Engineer: The target is a HAMP domain-containing sensor histidine kinase from Bacillota.

Target sequence: RIADTILNALSSIHLKAEEKNISIELDIDEKLEIYHDKKWTTEAFFNIIENAVKYTDKGGHINISMAKMDFFTRITISDNGKGINENEINYIFKRFYRSPEVNAIEGVGIGLYLVREIINKQGGYIKVESQRDIGTKFNIYLKN

Starting minibinder: MKYGVVFIFKSKTIERARKTAEKLVELLKKKLAEREGDSSFSIVELPDGRIIIYSKNGRPRAEIIIKESQ

A model of the two together, with the target as the first chain:
Amino acid sequence: RIADTILNALSSIHLKAEEKNISIELDIDEKLEIYHDKKWTTEAFFNIIENAVKYTDKGGHINISMAKMDFFTRITISDNGKGINENEINYIFKRFYRSPEVNAIEGVGIGLYLVREIINKQGGYIKVESQRDIGTKFNIYLKN
Amino acid sequence: MKYGVVFIFKSKTIERARKTAEKLVELLKKKLAEREGDSSFSIVELPDGRIIIYSKNGRPRAEIIIKESQ
């Protein structure tokens, strides 16, 4: 069940979200089953949610939802944070990239690179939509 | 914001949303017990259905809200 994988990732990010008084809304189908690597997909979701917490200001909001489509299930993780500059969007999936606006010393900058690798290896793909000062949306497509 | 983190669970029915929320609560209990000890937190279910996780000294750390989606 993909919902259990999402919950495992959320349980690991709790302390960071607590520090910022973040609200996290889940509108997910808890019964939906998708072939996936549980361990690696948990890691992918954790990295995306961790970034959402990092980009979101204190008191901010994160939404997690899903939509089943004909050939893919889309998991959407969105925040109402700072957003990603248009000139940075092409670089966020590169190895060792870290946004200067979030926290240059935190982590080693391989989280989103790893996410794309994990998702691509399972026959899926990831898309990002972001606008500065509005927020960021990650759409993760997993094969049905 | 009154609490540390707020989790809002939505599903087609309150029962389904609550089932998902209870899974997260159990995972959080395990994480907190491993990291901070069994007596470092308490969990209270309010009459309105919300679940609150408090620190040892009574500070709210998490609020779990259960809703039916439209």
């Amino acid at each position: 069940r993909i919902a259990d994988t999402i919950l495992n990732a959320l349980s690991s990010i709790h302390l960071k979200a607590e520090e910022k008084n973040i609200s996290i809304e889940l509108d997910i189908d808890e019964k939906l089953e998708i072939y996936h690597d549980k361990k690696w997909t948990t890691e992918a979701f954790f990295n995306i949610i961790e970034n959402a917490v990092k980009y979101t200001d204190k008191g901010g909001h994160i939404n997690i939802s899903m939509a089943k489509m004909d050939f893919f299930t889309r998991i959407t993780i969105s925040d109402n944070g700072k957003g990603i500059n248009e000139n940075e969007i092409n670089y966020i999936f590169k190895r060792f990239y870290r946004s200067p606006e979030v926290n240059a010393i935190e982590g080693v900058g391989i989280g989103l690179y790893l996410v794309r690798e994990i998702i691509n290896k399972q026959g899926g793909y990831i898309k990002v939509e972001s606008q500065r000062d509005i927020g960021t949306k990650f759409n993760i497509y997993l094969k049905n | 914001m009154k609490y540390g983190v707020v989790f809002i669970f939505k599903s087609k029915t309150i029962e389904r949303a609550r089932k998902t929320a209870e899974k997260l609560v159990e995972l959080l209990k395990k994480k907190l017990a491993e990291r901070e000890g069994d007596s470092s937190f308490s969990i209270v279910e309010l009459p309105d259905g919300r679940i609150i996780i408090y620190s040892k000294n009574g500070r709210p750390r998490a609020e779990i809200i259960i809703k039916e989606s439209q």

Analyst: Every structure and outcome here is predicted by a model, with no binding measured.

Engineer: Say we engineer V5Y and R16K into the binder. Predicted gain, loss, or no real change?

Analyst: Loss. On the binder's first strand, Tyr5 leaves target Ala17 and Glu18 for hydrophobic neighbours including Ile22 and Ile24. On its first helix, Lys16 lacks arginine's salt bridges to target Asp29 and Glu30. Either mutation could be responsible, and the starting design remains the incumbent.

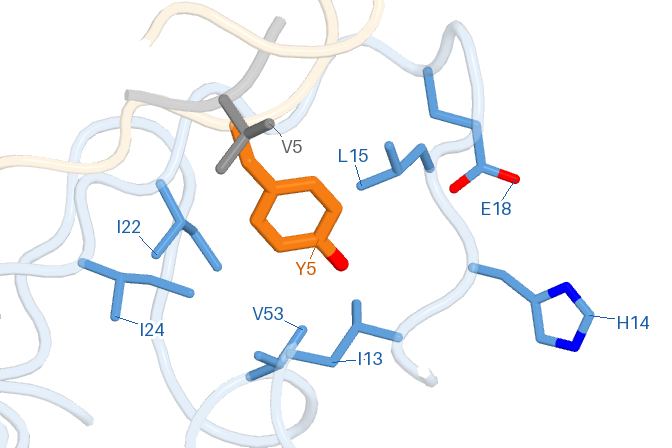
V5Y near target Ile13, Leu15, Ile22 and Ile24, with the old side chain gray, the new orange and target residues blue. These views use one predicted model apiece and draw its polar contacts as dashes; the text counts only contacts that most of the models share.

Engineer: Real talk, are Y3R and F9W bad news for predicted binding?

Analyst: Yes, it suffers. Binder loop position 3 stays peripheral. Trp9 extends the strand's reach from target Leu7 and Leu26 to Ile28 and Glu30, but binder Arg16 loses its salt bridges and Val6 its backbone bond to target Ile22. The larger ring may displace its neighbours.

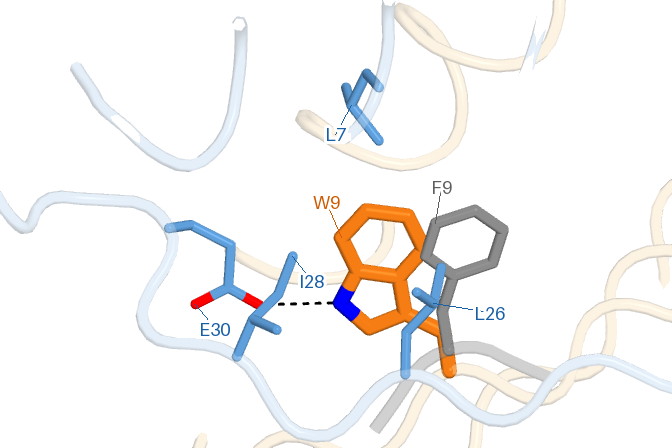
F9W beside target Leu7, Leu26, Ile28 and Glu30.

Engineer: Do F7I and L28S improve predicted recognition of the target?

Analyst: No, it worsens. Binder Phe7 rests against target His14 and Ile24, whereas isoleucine only grazes Ile24 and Leu26. On the binder's helix, Ser28 hydrogen-bonds to target His14 but loses Ser11. Both side chains shrink, probably leaving this patch poorly covered.

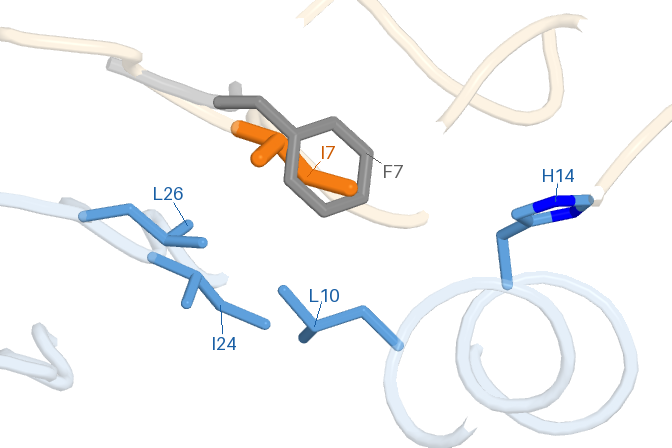
F7I with target Leu10, His14, Ile24 and Leu26.

Engineer: True or false: L24V with R61I would boost predicted affinity.

Analyst: False; it goes down. Binder helix position 24 shifts from target Ser11 to Leu7. On the binder's fourth strand, Ile61 still touches target Glu18 but cannot form arginine's salt bridge, a plausible cost.

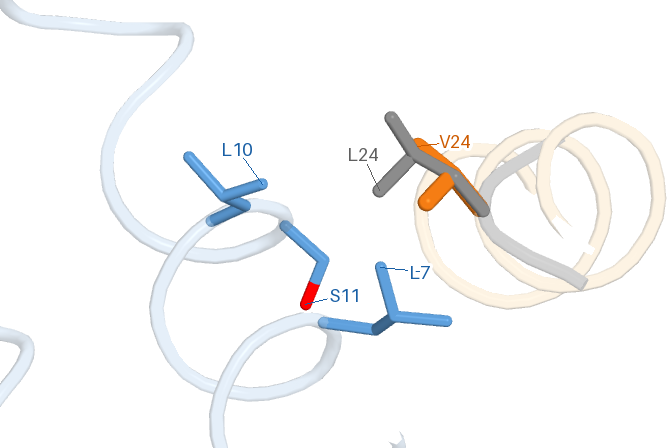
L24V near target Leu7, Leu10 and Ser11.

Engineer: Suppose we introduce V5I and K10R. Is a gain, a loss or little change expected?

Analyst: Little change, so the incumbent stays. Binder Ile5 keeps target Ala17 and trades Glu18 for His14 and Ile24. Further along the strand, Arg10 preserves lysine's salt bridge to target Glu25 and backbone bond to Leu26. Both swaps conserve the chemistry.

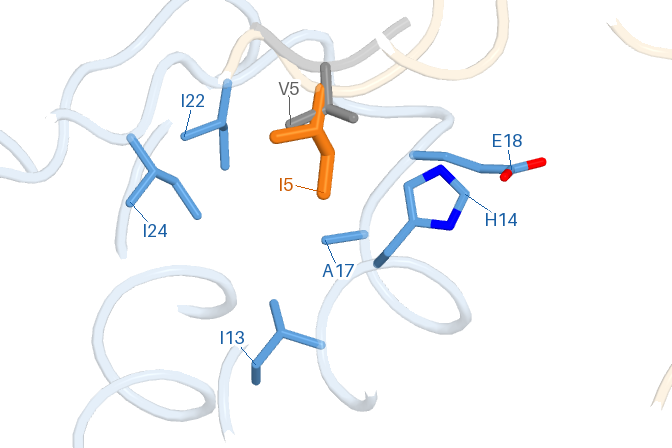
V5I among target His14, Ala17, Glu18 and Ile24.

Engineer: Are L27N and R35Q bad news for modelled binding?

Analyst: No, neutral news, and neither is kept. On the binder's helix, Asn27 replaces leucine's contact with target Leu7 and Asn8 with a hydrogen bond to Asn8. Gln35 retains only a light touch on target Leu15. These positions appear to tolerate polar substitutes.

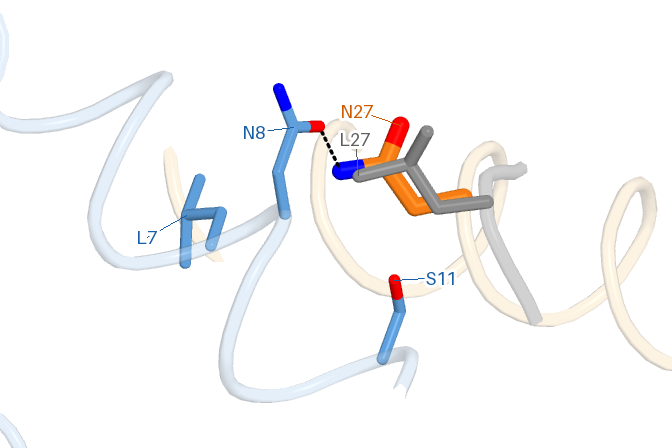
L27N facing target Leu7, Asn8 and Ser11.

Engineer: Do F7P, F9Q, R35Y and E36D confer better recognition in the model?

Analyst: No, it worsens sharply. The binder cannot be placed reliably, so its new contacts are unknown. It loses the rings that met target His14, Ile24, Leu7 and Leu26, and proline generally disrupts strands. That seems likelier to matter than the helix mutations near target Leu15, though nothing separates them.

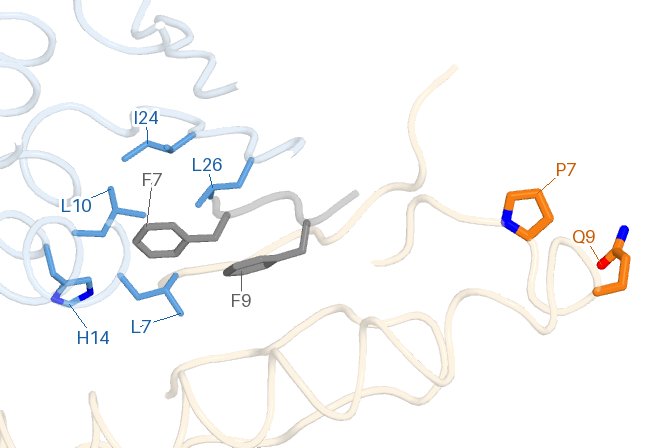
F7P and F9Q, overlaid on the earlier design's pose, with target Leu7, His14, Ile24 and Leu26.

Engineer: True or false: F7Y with R16E would raise computed affinity.

Analyst: True, it goes up, and this becomes the incumbent. Binder Tyr7 keeps the ring against target His14 and Ile24 and adds a hydrogen bond to His14. Binder Glu16 gives up the bridges to target Asp29 and Glu30, but pairs with target Lys31, where arginine faced a like charge. Binder Lys23 now bridges to Glu30. Either mutation could explain the gain.

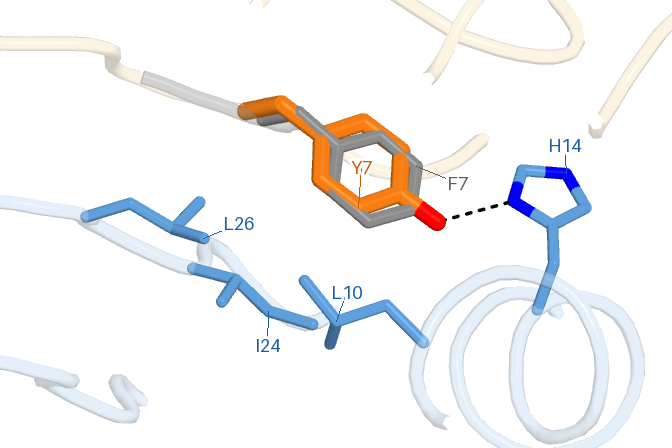
F7Y beside target Leu10, His14, Ile24 and Leu26.

Engineer: Say we add K2E, K23L, L27I and L32E. Which way does predicted binding move?

Analyst: It is a large loss. Binder Leu23 still meets target Leu7 but forfeits the salt bridges to Asp4 and Glu30. Binder Ile27 keeps leucine's partners, while Glu2 and Glu32 lose hold of target Asn21 and Leu15, respectively. Binder Glu16 also parts from target Lys31. Lost charge pairing is a likely contributor.

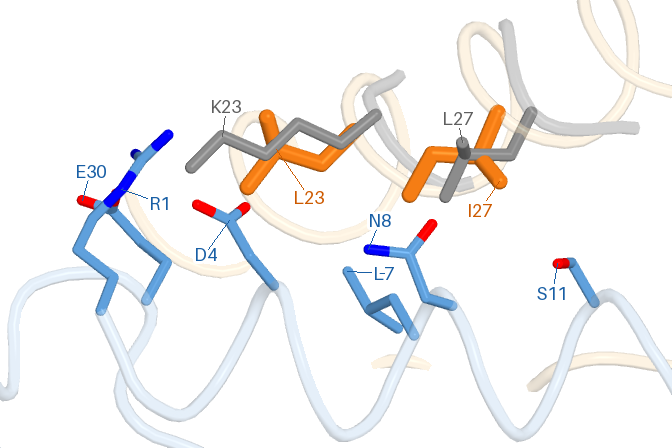
K23L and L27I near target Asp4, Leu7, Asn8 and Glu30.

Engineer: Frankly, do M1S, I8T, F9I and L28I hurt predicted binding?

Analyst: No, it rises, and all are carried forward. Binder Ser1 merely brushes target Asn21. Thr8 keeps the backbone bonds to target Ile24 and Leu26, Ile9 stays against Leu26, and Ile28 keeps His14 while losing Ser11. Binder Lys10 gains a backbone bond to target Ile28. Threonine and isoleucine suit strands, which may help extend the pairing, but no mutation is isolated.

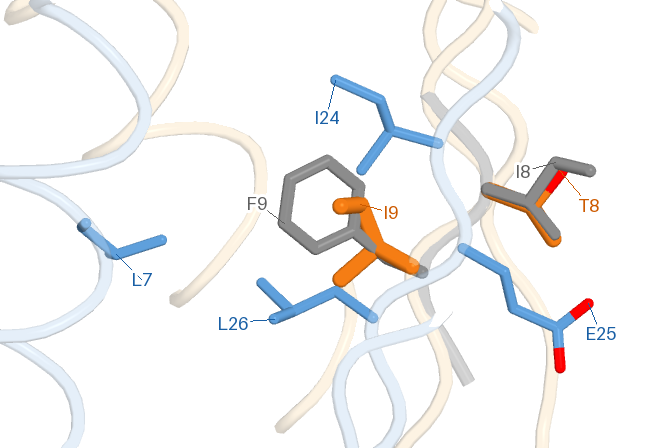
I8T and F9I alongside target Leu7, Ile24, Glu25 and Leu26.

Engineer: Are T8I, K23L, E45R and R61K expected to improve recognition?

Analyst: No, it worsens. Binder Ile8 keeps the backbone bonds, Lys61 keeps the bridge to target Glu18, and position 45 stays off the interface. Binder Leu23 again sacrifices the bridges to target Asp4 and Glu30, making it the clearest suspect, although binder Ile9 also loses target Leu26.

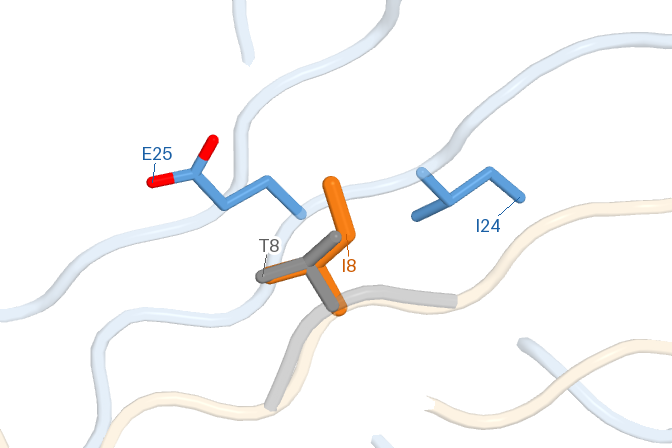
T8I next to target Ile24 and Glu25.

Engineer: True or false: K12L, K23E, L27I and S69K would lift predicted affinity.

Analyst: False; it drops. Binder Glu23 pairs with target Arg1, but faces the like charge of Asp4 and lacks the bridge to Glu30. Binder Leu12 stays marginal, Ile27 adds target Ser11, and the tail's Lys69 gains a bridge to target Asp27. Those additions apparently fail to offset the disruption.

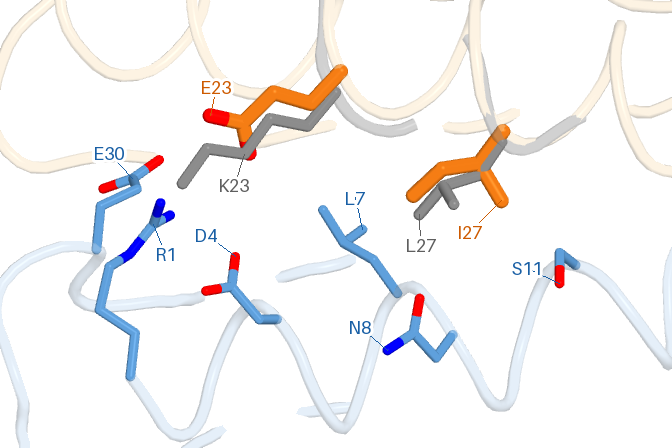
K23E and L27I near target Arg1, Asp4, Leu7 and Glu30.

Engineer: Say we put in T20L and L32I. Predicted gain, loss, or neither?

Analyst: Gain, and both join the incumbent. Binder helix position 20 moves from target Leu7 to Ile28 and Glu30, where leucine's longer nonpolar side chain may fit more snugly. Binder Ile32 keeps target His14 but loses Leu15, and binder Leu24 regains target Ser11. The credit belongs to the pair.

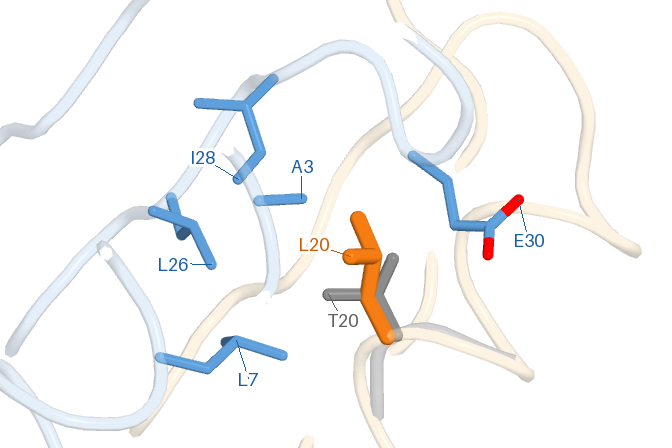
T20L among target Leu7, Leu26, Ile28 and Glu30.

Engineer: Honestly, are T8H and R61L bad news in the prediction?

Analyst: Yes, predicted binding suffers badly. Binder His8 keeps threonine's backbone bonds and contact with target Glu25. Binder Leu61 retains a backbone bond to target His14 but loses the bridge to Glu18. That echoes R61I, though the contacts do not fully explain so large a drop.

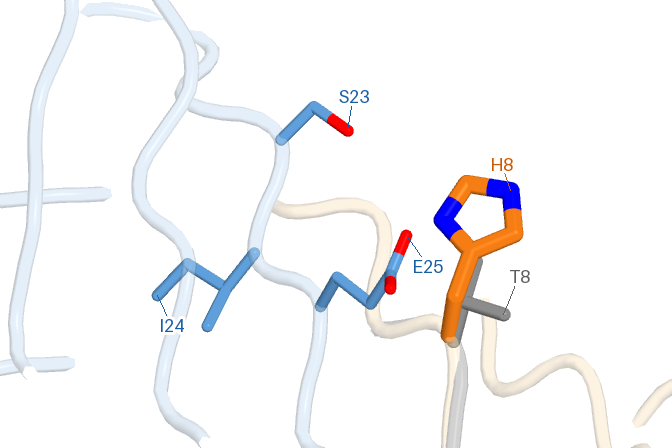
T8H beside target Ser23, Ile24 and Glu25.

Engineer: Do I28V and R59K improve modelled recognition?

Analyst: No; it is about the same, so the incumbent stands. Binder Val28 keeps target His14 and adds Ser11. In a binder loop, Lys59 only skims target Glu18, where arginine made a salt bridge. That bridge may be dispensable, or valine may compensate.

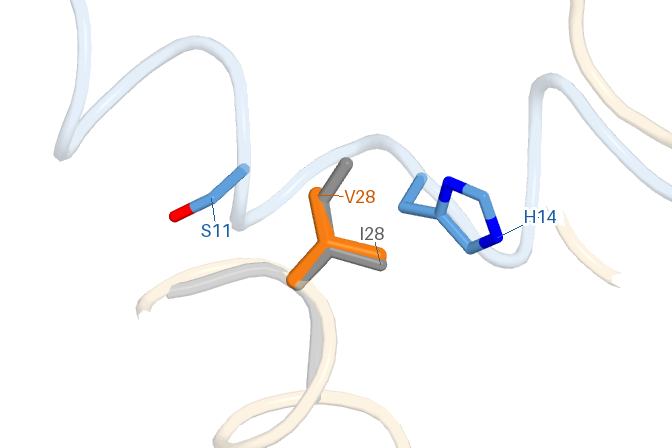
I28V against target Ser11 and His14.

Engineer: True or false: Y7L, I9V, R35M and R59N would boost expected affinity.

Analyst: False; it falls. Binder Leu7 keeps target Ile24 but loses Leu10 and His14, hydrogen bond included. Binder Val9 scarcely reaches target Leu26, Met35 preserves contact with Leu15, and Asn59 lets go of Glu18. Thinner packing along the strand probably contributes.

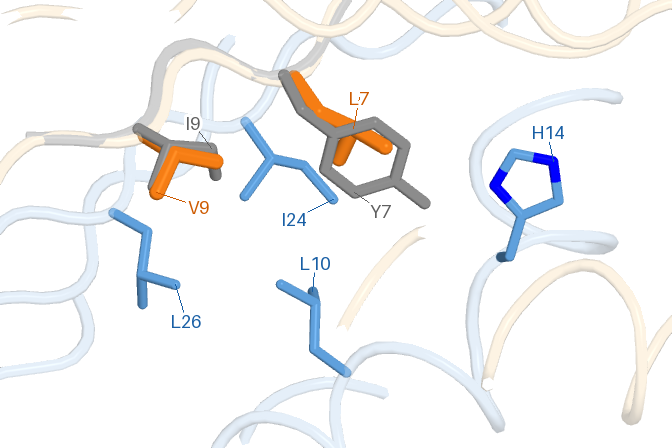
Y7L and I9V with target Leu10, His14, Ile24 and Leu26.

Engineer: Which design is best overall?

Analyst: The incumbent from the T20L and L32I step, which also carries M1S, F7Y, I8T, F9I, R16E and L28I. It is predicted to bind far better than the start, with a confidently modelled interface.

Final sequence: SKYGVVYTIKSKTIEEARKLAEKLVELIKKKIAEREGDSSFSIVELPDGRIIIYSKNGRPRAEIIIKESQ

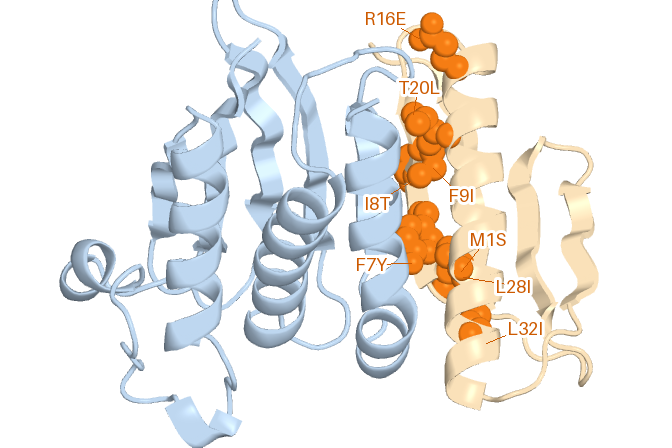
The final complex, with the target pale blue, the binder pale orange and side chains that differ from the start as orange spheres.

Engineer: What does this target want from a binder?

Analyst: The predictions favor a strand at binder positions 6 to 11, paired by backbone bonds with target Ile24, Leu26 and Ile28. It does best with tyrosine at 7 against target His14, threonine at 8, isoleucine at 9 against Leu26, and a positive side chain at 10 for Glu25.

On the binder's helix, they favor nonpolar side chains at 20, 24, 28 and 32, covering target Ile28, Leu7, Leu10 and His14. Charges complete the fit: binder Glu16 for target Lys31, binder Lys23 for target Asp4 and Glu30, and binder Arg61 for target Glu18.

They disfavor losing the ring at binder position 7, removing the positive charge at 23 or 61, and possibly adding bulky rings at 5, 8 or 9. Because mutations always come in groups here, each of these preferences is an inference.